User: What surface does this nanobody cover on its target, a DUF3247 family protein from Pseudoxanthomonas?

Target: MNELPERIVESQEEIARLEALCRVLDDQAQVRLRLADGSYVDGVVAVRPSMQTFRLDGREGTNALLRLEPLSGTTPPRYLWLDGVAEVIRLGTA

Starting nanobody: DVQLVESGGGLVQPGGSLRLSCAASGRTSDILSSGWFRQAPGKAREFVVAINVLGTREDAVSLEGRFTISRDNAKNTVYLQINSLRPEDTAVYYCASAFSVSRDKLSDEDRYDYWGQGTLVTVSS

The two are predicted to dock like this:
Amino acid sequence: MNELPERIVESQEEIARLEALCRVLDDQAQVRLRLADGSYVDGVVAVRPSMQTFRLDGREGTNALLRLEPLSGTTPPRYLWLDGVAEVIRLGTA
Amino acid sequence: DVQLVESGGGLVQPGGSLRLSCAASGRTSDILSSGWFRQAPGKAREFVVAINVLGTREDAVSLEGRFTISRDNAKNTVYLQINSLRPEDTAVYYCASAFSVSRDKLSDEDRYDYWGQGTLVTVSS
Repeated sequence: MNELPERIVESQEEIARLEALCRVLDDQAQVRLRLADGSYVDGVVAVRPSMQTFRLDGREGTNALLRLEPLSGTTPPRYLWLDGVAEVIRLGTA
Repeated sequence: DVQLVESGGGLVQPGGSLRLSCAASGRTSDILSSGWFRQAPGKAREFVVAINVLGTREDAVSLEGRFTISRDNAKNTVYLQINSLRPEDTAVYYCASAFSVSRDKLSDEDRYDYWGQGTLVTVSS
């Protein structure tokens, strides 16, 4: 996946928060995420996201791309940038 | 499911210190937030201090930093250190845990999924 994020995080405090989110979003975790706009999305974390470095508008920073598989059924996976995740609720493991 | 058991309460003198323990069992690897609340006789339960796995810590400002939360991951135990005890600290102290973590305030009781039965702290006058 070669998409660029709309935002990057640059401060050490925000970077540490994203790193912790990556650890919380472990393989096979079933989660409900609250996004920055207040909406919710449920899914299974197939692969723990990892931090990546990006250059955006001449600035360098980090973000992480999360892929959520559906909890059941045939809906397509969702792709979300972790800086946009306001809340993680663990529902269990698949 | 998680079961929480508080211990360490008792009778203490004003100005003293006390350490409460909250032992967790069950799905302890799913706990993302931990906190302490207290309820004095005839009063609503109030927030004391909390911590989450993202490193966020929140203290009740009115308690002037006298209450400190810590965690021992090997024992699945959360602690509350209470210093400079005052008679108004007399209350039942509850530990709470949640399978969630957010950027929002940790003080909201509705965010916690599991609660202990409480342990009584009495500060003599």

Expert: It covers a target strand, A86 to R90, with neighboring R34 and a helix bearing R17, A20 and L21. Numbering is sequential along each chain. All structures and outcomes here are computed, and none is confirmed by experiment.

User: With binder swaps D30N and L54N, is predicted binding tightened or loosened?

Expert: Greatly loosened, the prediction suggests. In CDR1, D30 forms a salt bridge with target R90, and in CDR2, L54 rests on target A20 and L21. Asparagine offers neither charge nor a greasy surface, but the variant has no reliable pose to show which matters.

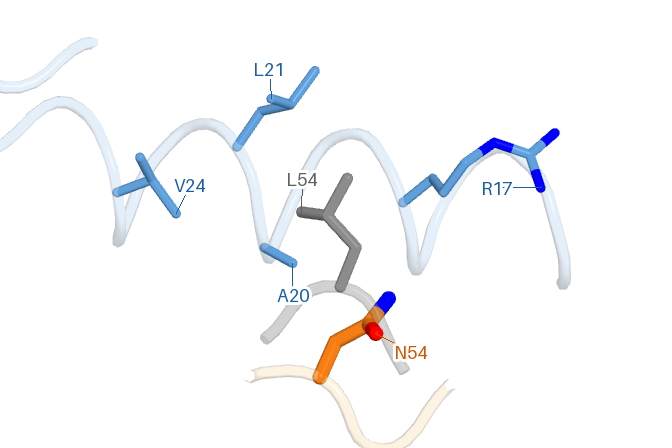
L54N overlaid on the parent pose near target A20 and L21, with the old side chain gray, the new orange and the target blue. Each close-up shows one of several predicted models, with close polar atoms joined by dashes; the text follows the consensus of the predictions, so the two can differ.

User: Would a variant with T56E and S100A be expected to beat the parent sequence?

Expert: Most likely, yes. CDR2's T56 has no steady partner, whereas E56 pairs with target R17, which L54 now touches too. In CDR3, A100 lies against target I89 as serine does. The new charge pair plausibly helps, though neither swap is isolated. Both carry forward.

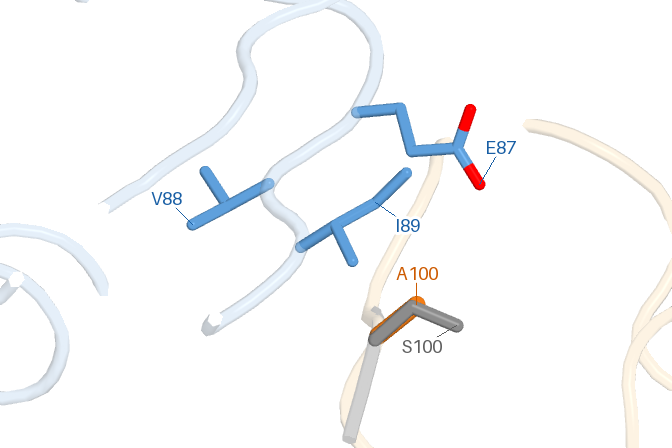
S100A beside target E87, V88 and I89.

User: In what direction would N52S, L54A, A100S and R111Y move binding?

Expert: Upward, as predicted, and all are kept. Binder position 52 stays uninvolved, A54 only grazes the target helix, and S100 still meets target I89. Y111 gives up arginine's bridge to target E87, while binder S102 gains a hydrogen bond to target R34. These contacts don't clearly explain the gain.

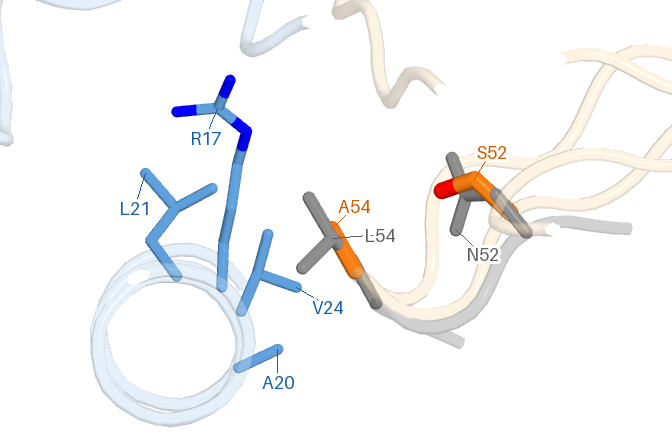
L54A and N52S near target R17, A20 and L21.

User: Do A54L, E56T, D104G and Y111R tighten or loosen it?

Expert: They are predicted to loosen it sharply. L54 regains target A20 and L21, but R111 finds no partner. The bridges from binder E56 to target R17 and binder D104 to target R34 vanish, along with S102's hydrogen bond. Stripping acids from beside target arginines is a likely cause.

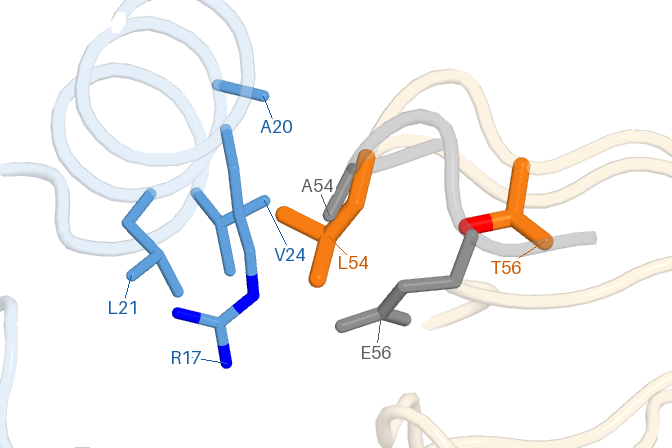
A54L and E56T near target R17, A20 and L21.

User: Would F99Y, S100L, R103F and K105D outdo the parent sequence?

Expert: Probably not; they are predicted to fall far short. Y99 keeps the backbone bond to target R90, and L100 stays on I89. F103 spreads over the target helix but lacks arginine's bridge to E14, and D105 drops lysine's links to target R34, Y40 and E87. The pose shifts and E56 loses its bridge, so extra hydrophobic contact apparently cannot replace the polar pairs.

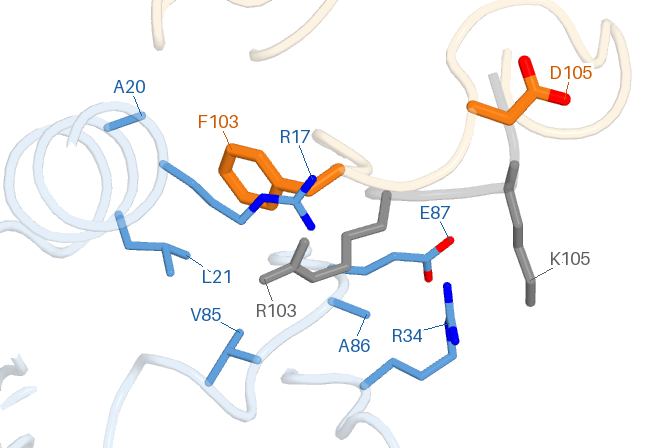
R103F and K105D near target R17, L21, R34 and E87.

User: Which way would F99Y, S102E, R103K and K105Q move binding?

Expert: Steeply downward, in the prediction. Y99 holds its backbone bond. E102 bridges to target R34 but sits near the like-charged E87, and binder D104 loses R34. K103 turns to target E13, abandoning E14 and the backbone bond to A86, while Q105 has no steady partner. The new charge pairs seem to come at the old network's expense.

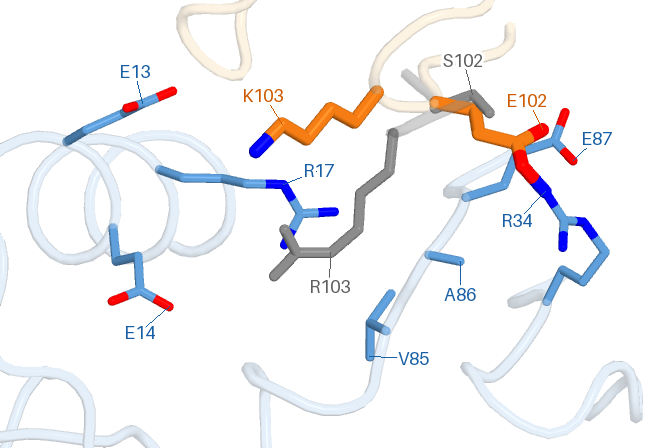
R103K and S102E near target E13, E14, R34 and E87.

User: Is predicted binding tighter or looser with S100G and S102Y?

Expert: Much looser, by the look of the model, which finds no convincing pose. The parent's S100 meets target I89, and S102 meets R34 and E87. Glycine may slacken the loop, or tyrosine may crowd it.

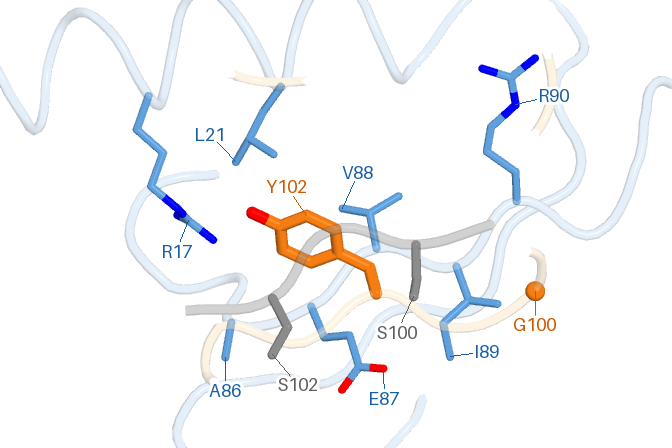
S102Y and S100G overlaid on the parent pose near target E87 and I89.

User: If built, would S100I, S102L, R103M and Y111F be expected to beat the parent sequence?

Expert: Probably not, and by a wide margin. No dependable pose emerges. These hydrophobic side chains cannot make S102's hydrogen bond to target R34 or R103's bridge to target E14, so they may suit this charged surface poorly.

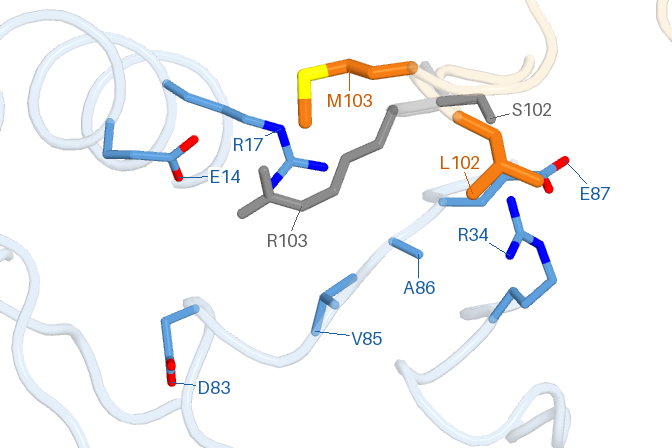
R103M and S102L overlaid on the parent pose near target E14, R34 and E87.

User: Where would L32I and E56L take binding?

Expert: Far downward, as computed, with the placement uncertain. CDR1's L32 nestles against target V24 and R90, where isoleucine's branching might fit differently. L56 cannot form glutamate's bridge to target R17, another possible cause.

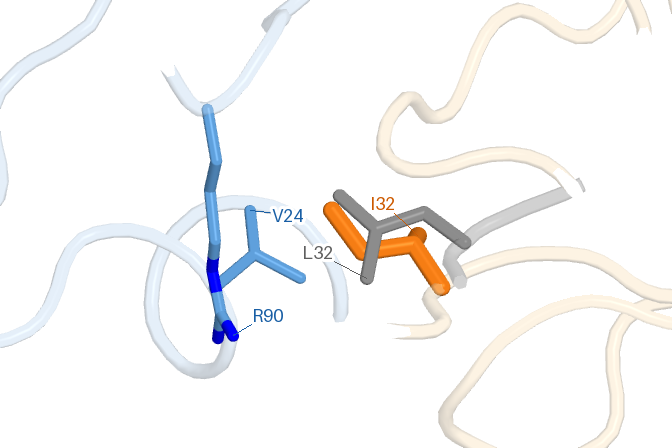
L32I beside target V24 and R90.

User: Do D30Y, L32E, S100Y and Y111H tighten or loosen binding?

Expert: The forecast is a severe loosening, without a trustworthy pose. In the parent's arrangement, Y30 would forfeit the bridge to target R90, E32 would put charge beside hydrophobic V24, and Y100 would add bulk at I89. Y111 only brushes target E87 to begin with.

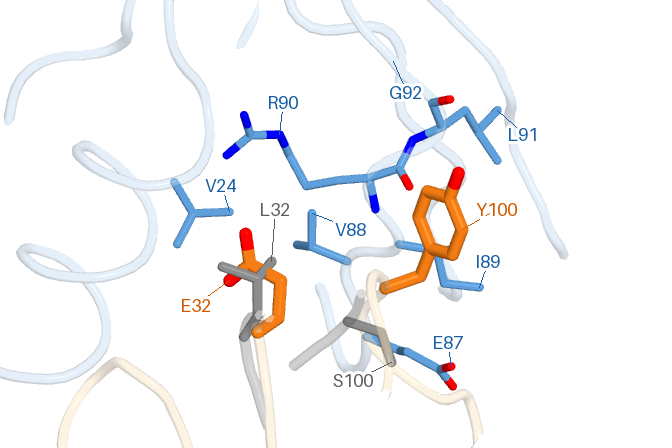
L32E and S100Y overlaid on the parent pose near target V24, I89 and R90.

User: Is a variant with F99M, S100V, S102E and K105M predicted to bind better than the parent sequence?

Expert: No, it is expected to do far worse. The parent's F99 and S100 lie along target R90 and I89, while S102 and K105 both engage R34 and E87. Putting an acid near E87 while removing its lysine partner could be costly, but the pose is too uncertain to tell.

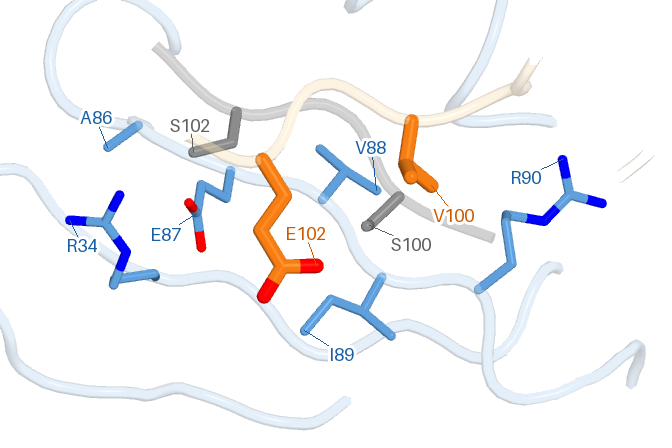
S102E and S100V near target R34, E87 and I89.

User: In what direction do F99N and Y111R move binding?

Expert: Upward, the model predicts. N99 keeps phenylalanine's backbone bond to target R90 and adds a hydrogen bond to it, as does binder S29. R111 turns a glancing contact with target E87 into a salt bridge. Either swap could be responsible, and both join the parent sequence.

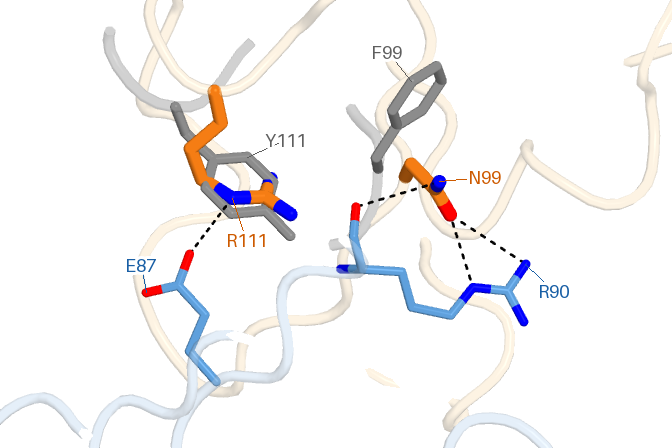
F99N and Y111R beside target E87 and R90.

User: With N99R and R111G, is binding tightened or loosened?

Expert: Seemingly neither, in the prediction, so the parent sequence stays. R99 retains the backbone bond to target R90, but the additional bonds to R90 from binder positions 29, 30 and 99 go, as does R111's bridge to E87. Those contacts therefore look dispensable here.

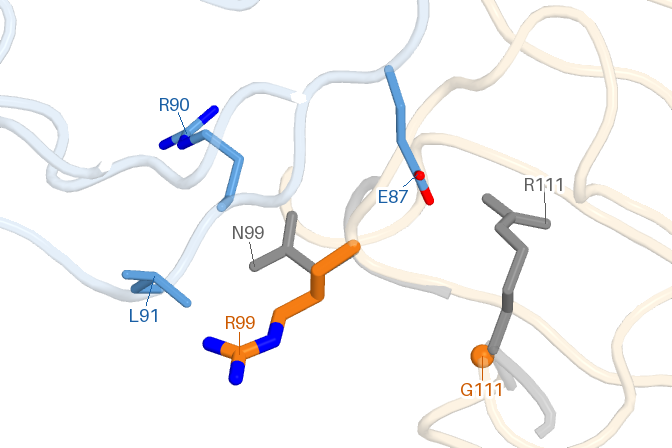
N99R and R111G near target E87 and R90.

User: Would a V101I and D104Y variant beat the parent sequence?

Expert: Probably not; it is predicted to trail badly. I101 keeps the backbone bond to target V88 but loses valine's snug contact there. Y104 merely skims target R34, where aspartate forms a bridge, and S102's bond to R34 disappears too. Weaker anchoring on R34 may contribute.

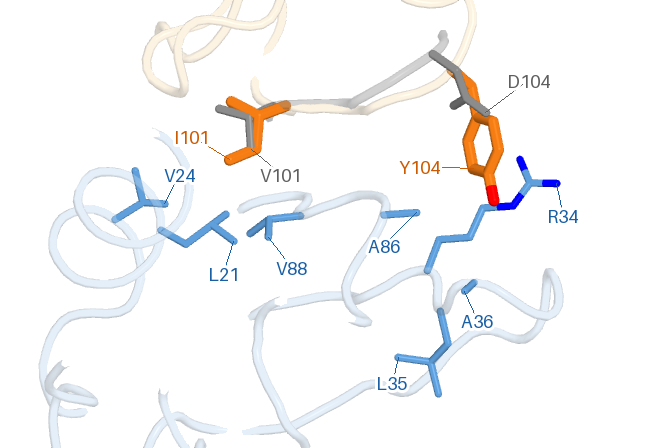
V101I and D104Y near target R34, A86 and V88.

User: Which way does binding go with N99Y, S102A, R103S and D104L?

Expert: Far downward, it is predicted, and no pose is credible. The original side chains all make polar bonds: N99 to target R90, S102 and D104 to R34, and R103 to E14. Losing them together may be too much.

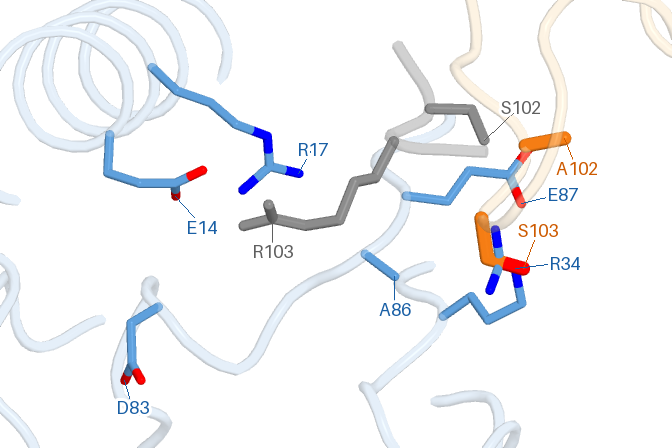
R103S and S102A overlaid on the parent pose near target E14, R34 and E87.

User: Do V101F and K105L tighten or loosen it?

Expert: They loosen it markedly, as modelled. F101 keeps target V88 and reaches L21, while L105 hardly meets R34, which lysine leans on. Binder N99 and S102 lose side-chain hydrogen bonds, and R103 its packing against target A86, hinting that the loop is seated less well.

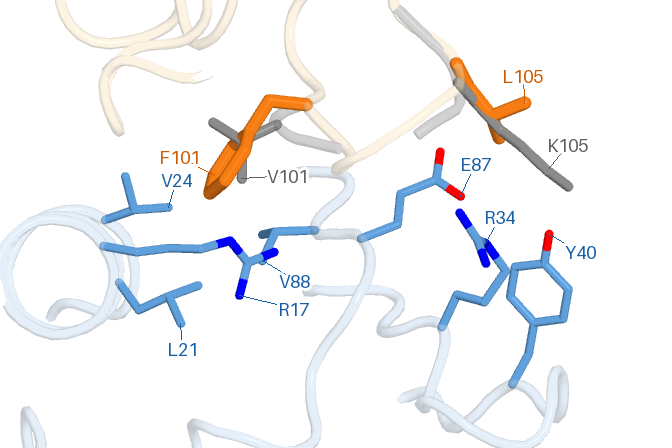
V101F and K105L near target L21, R34 and V88.

User: Would S29D, L32I, A54P and D104Y outperform the parent sequence?

Expert: Probably not; they are expected to lag far behind, with no settled pose. The parent's S29 bonds to target R90, L32 touches V24 and R90, and A54 skims the helix. Proline could distort CDR2, and Y104 cannot bridge to target R34 as aspartate does, but no single cause stands out.

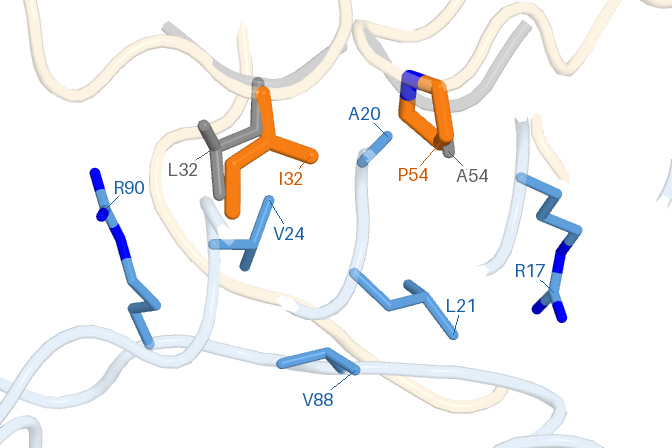
A54P and L32I overlaid on the parent pose near target L21, V24 and R90.

User: Which design comes out best?

Expert: The one carrying N52S, L54A, T56E and F99N, predicted to bind far better than the start: DVQLVESGGGLVQPGGSLRLSCAASGRTSDILSSGWFRQAPGKAREFVVAISVAGEREDAVSLEGRFTISRDNAKNTVYLQINSLRPEDTAVYYCASANSVSRDKLSDEDRYDYWGQGTLVTVSS

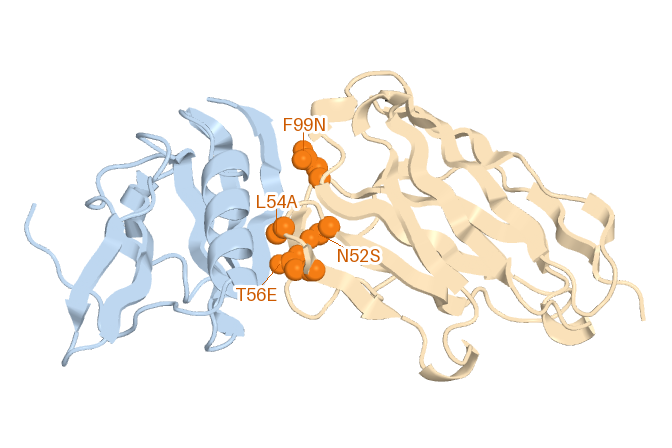
The final complex, target pale blue and binder pale orange, with side chains that differ from the start as orange spheres.

User: What does this target want from a binder?

Expert: The predictions favor a CDR3 running along the target strand, with backbone bonds from binder positions 99, 101 and 103 to target R90, V88 and A86. They favor serine or alanine at 100, valine at 101 and lysine at 105. Binder S102 and D104 suit target R34, E56 suits R17, R103 suits E14, and L32 rests on V24. Side chains at 54, 99 and 111 have more latitude.

Variants that add bulk at binder positions 100 to 102, or remove the charge at 56, 103 or 104, are all predicted to bind much worse. Those swaps always come with others, so avoiding them is a caution drawn from combinations.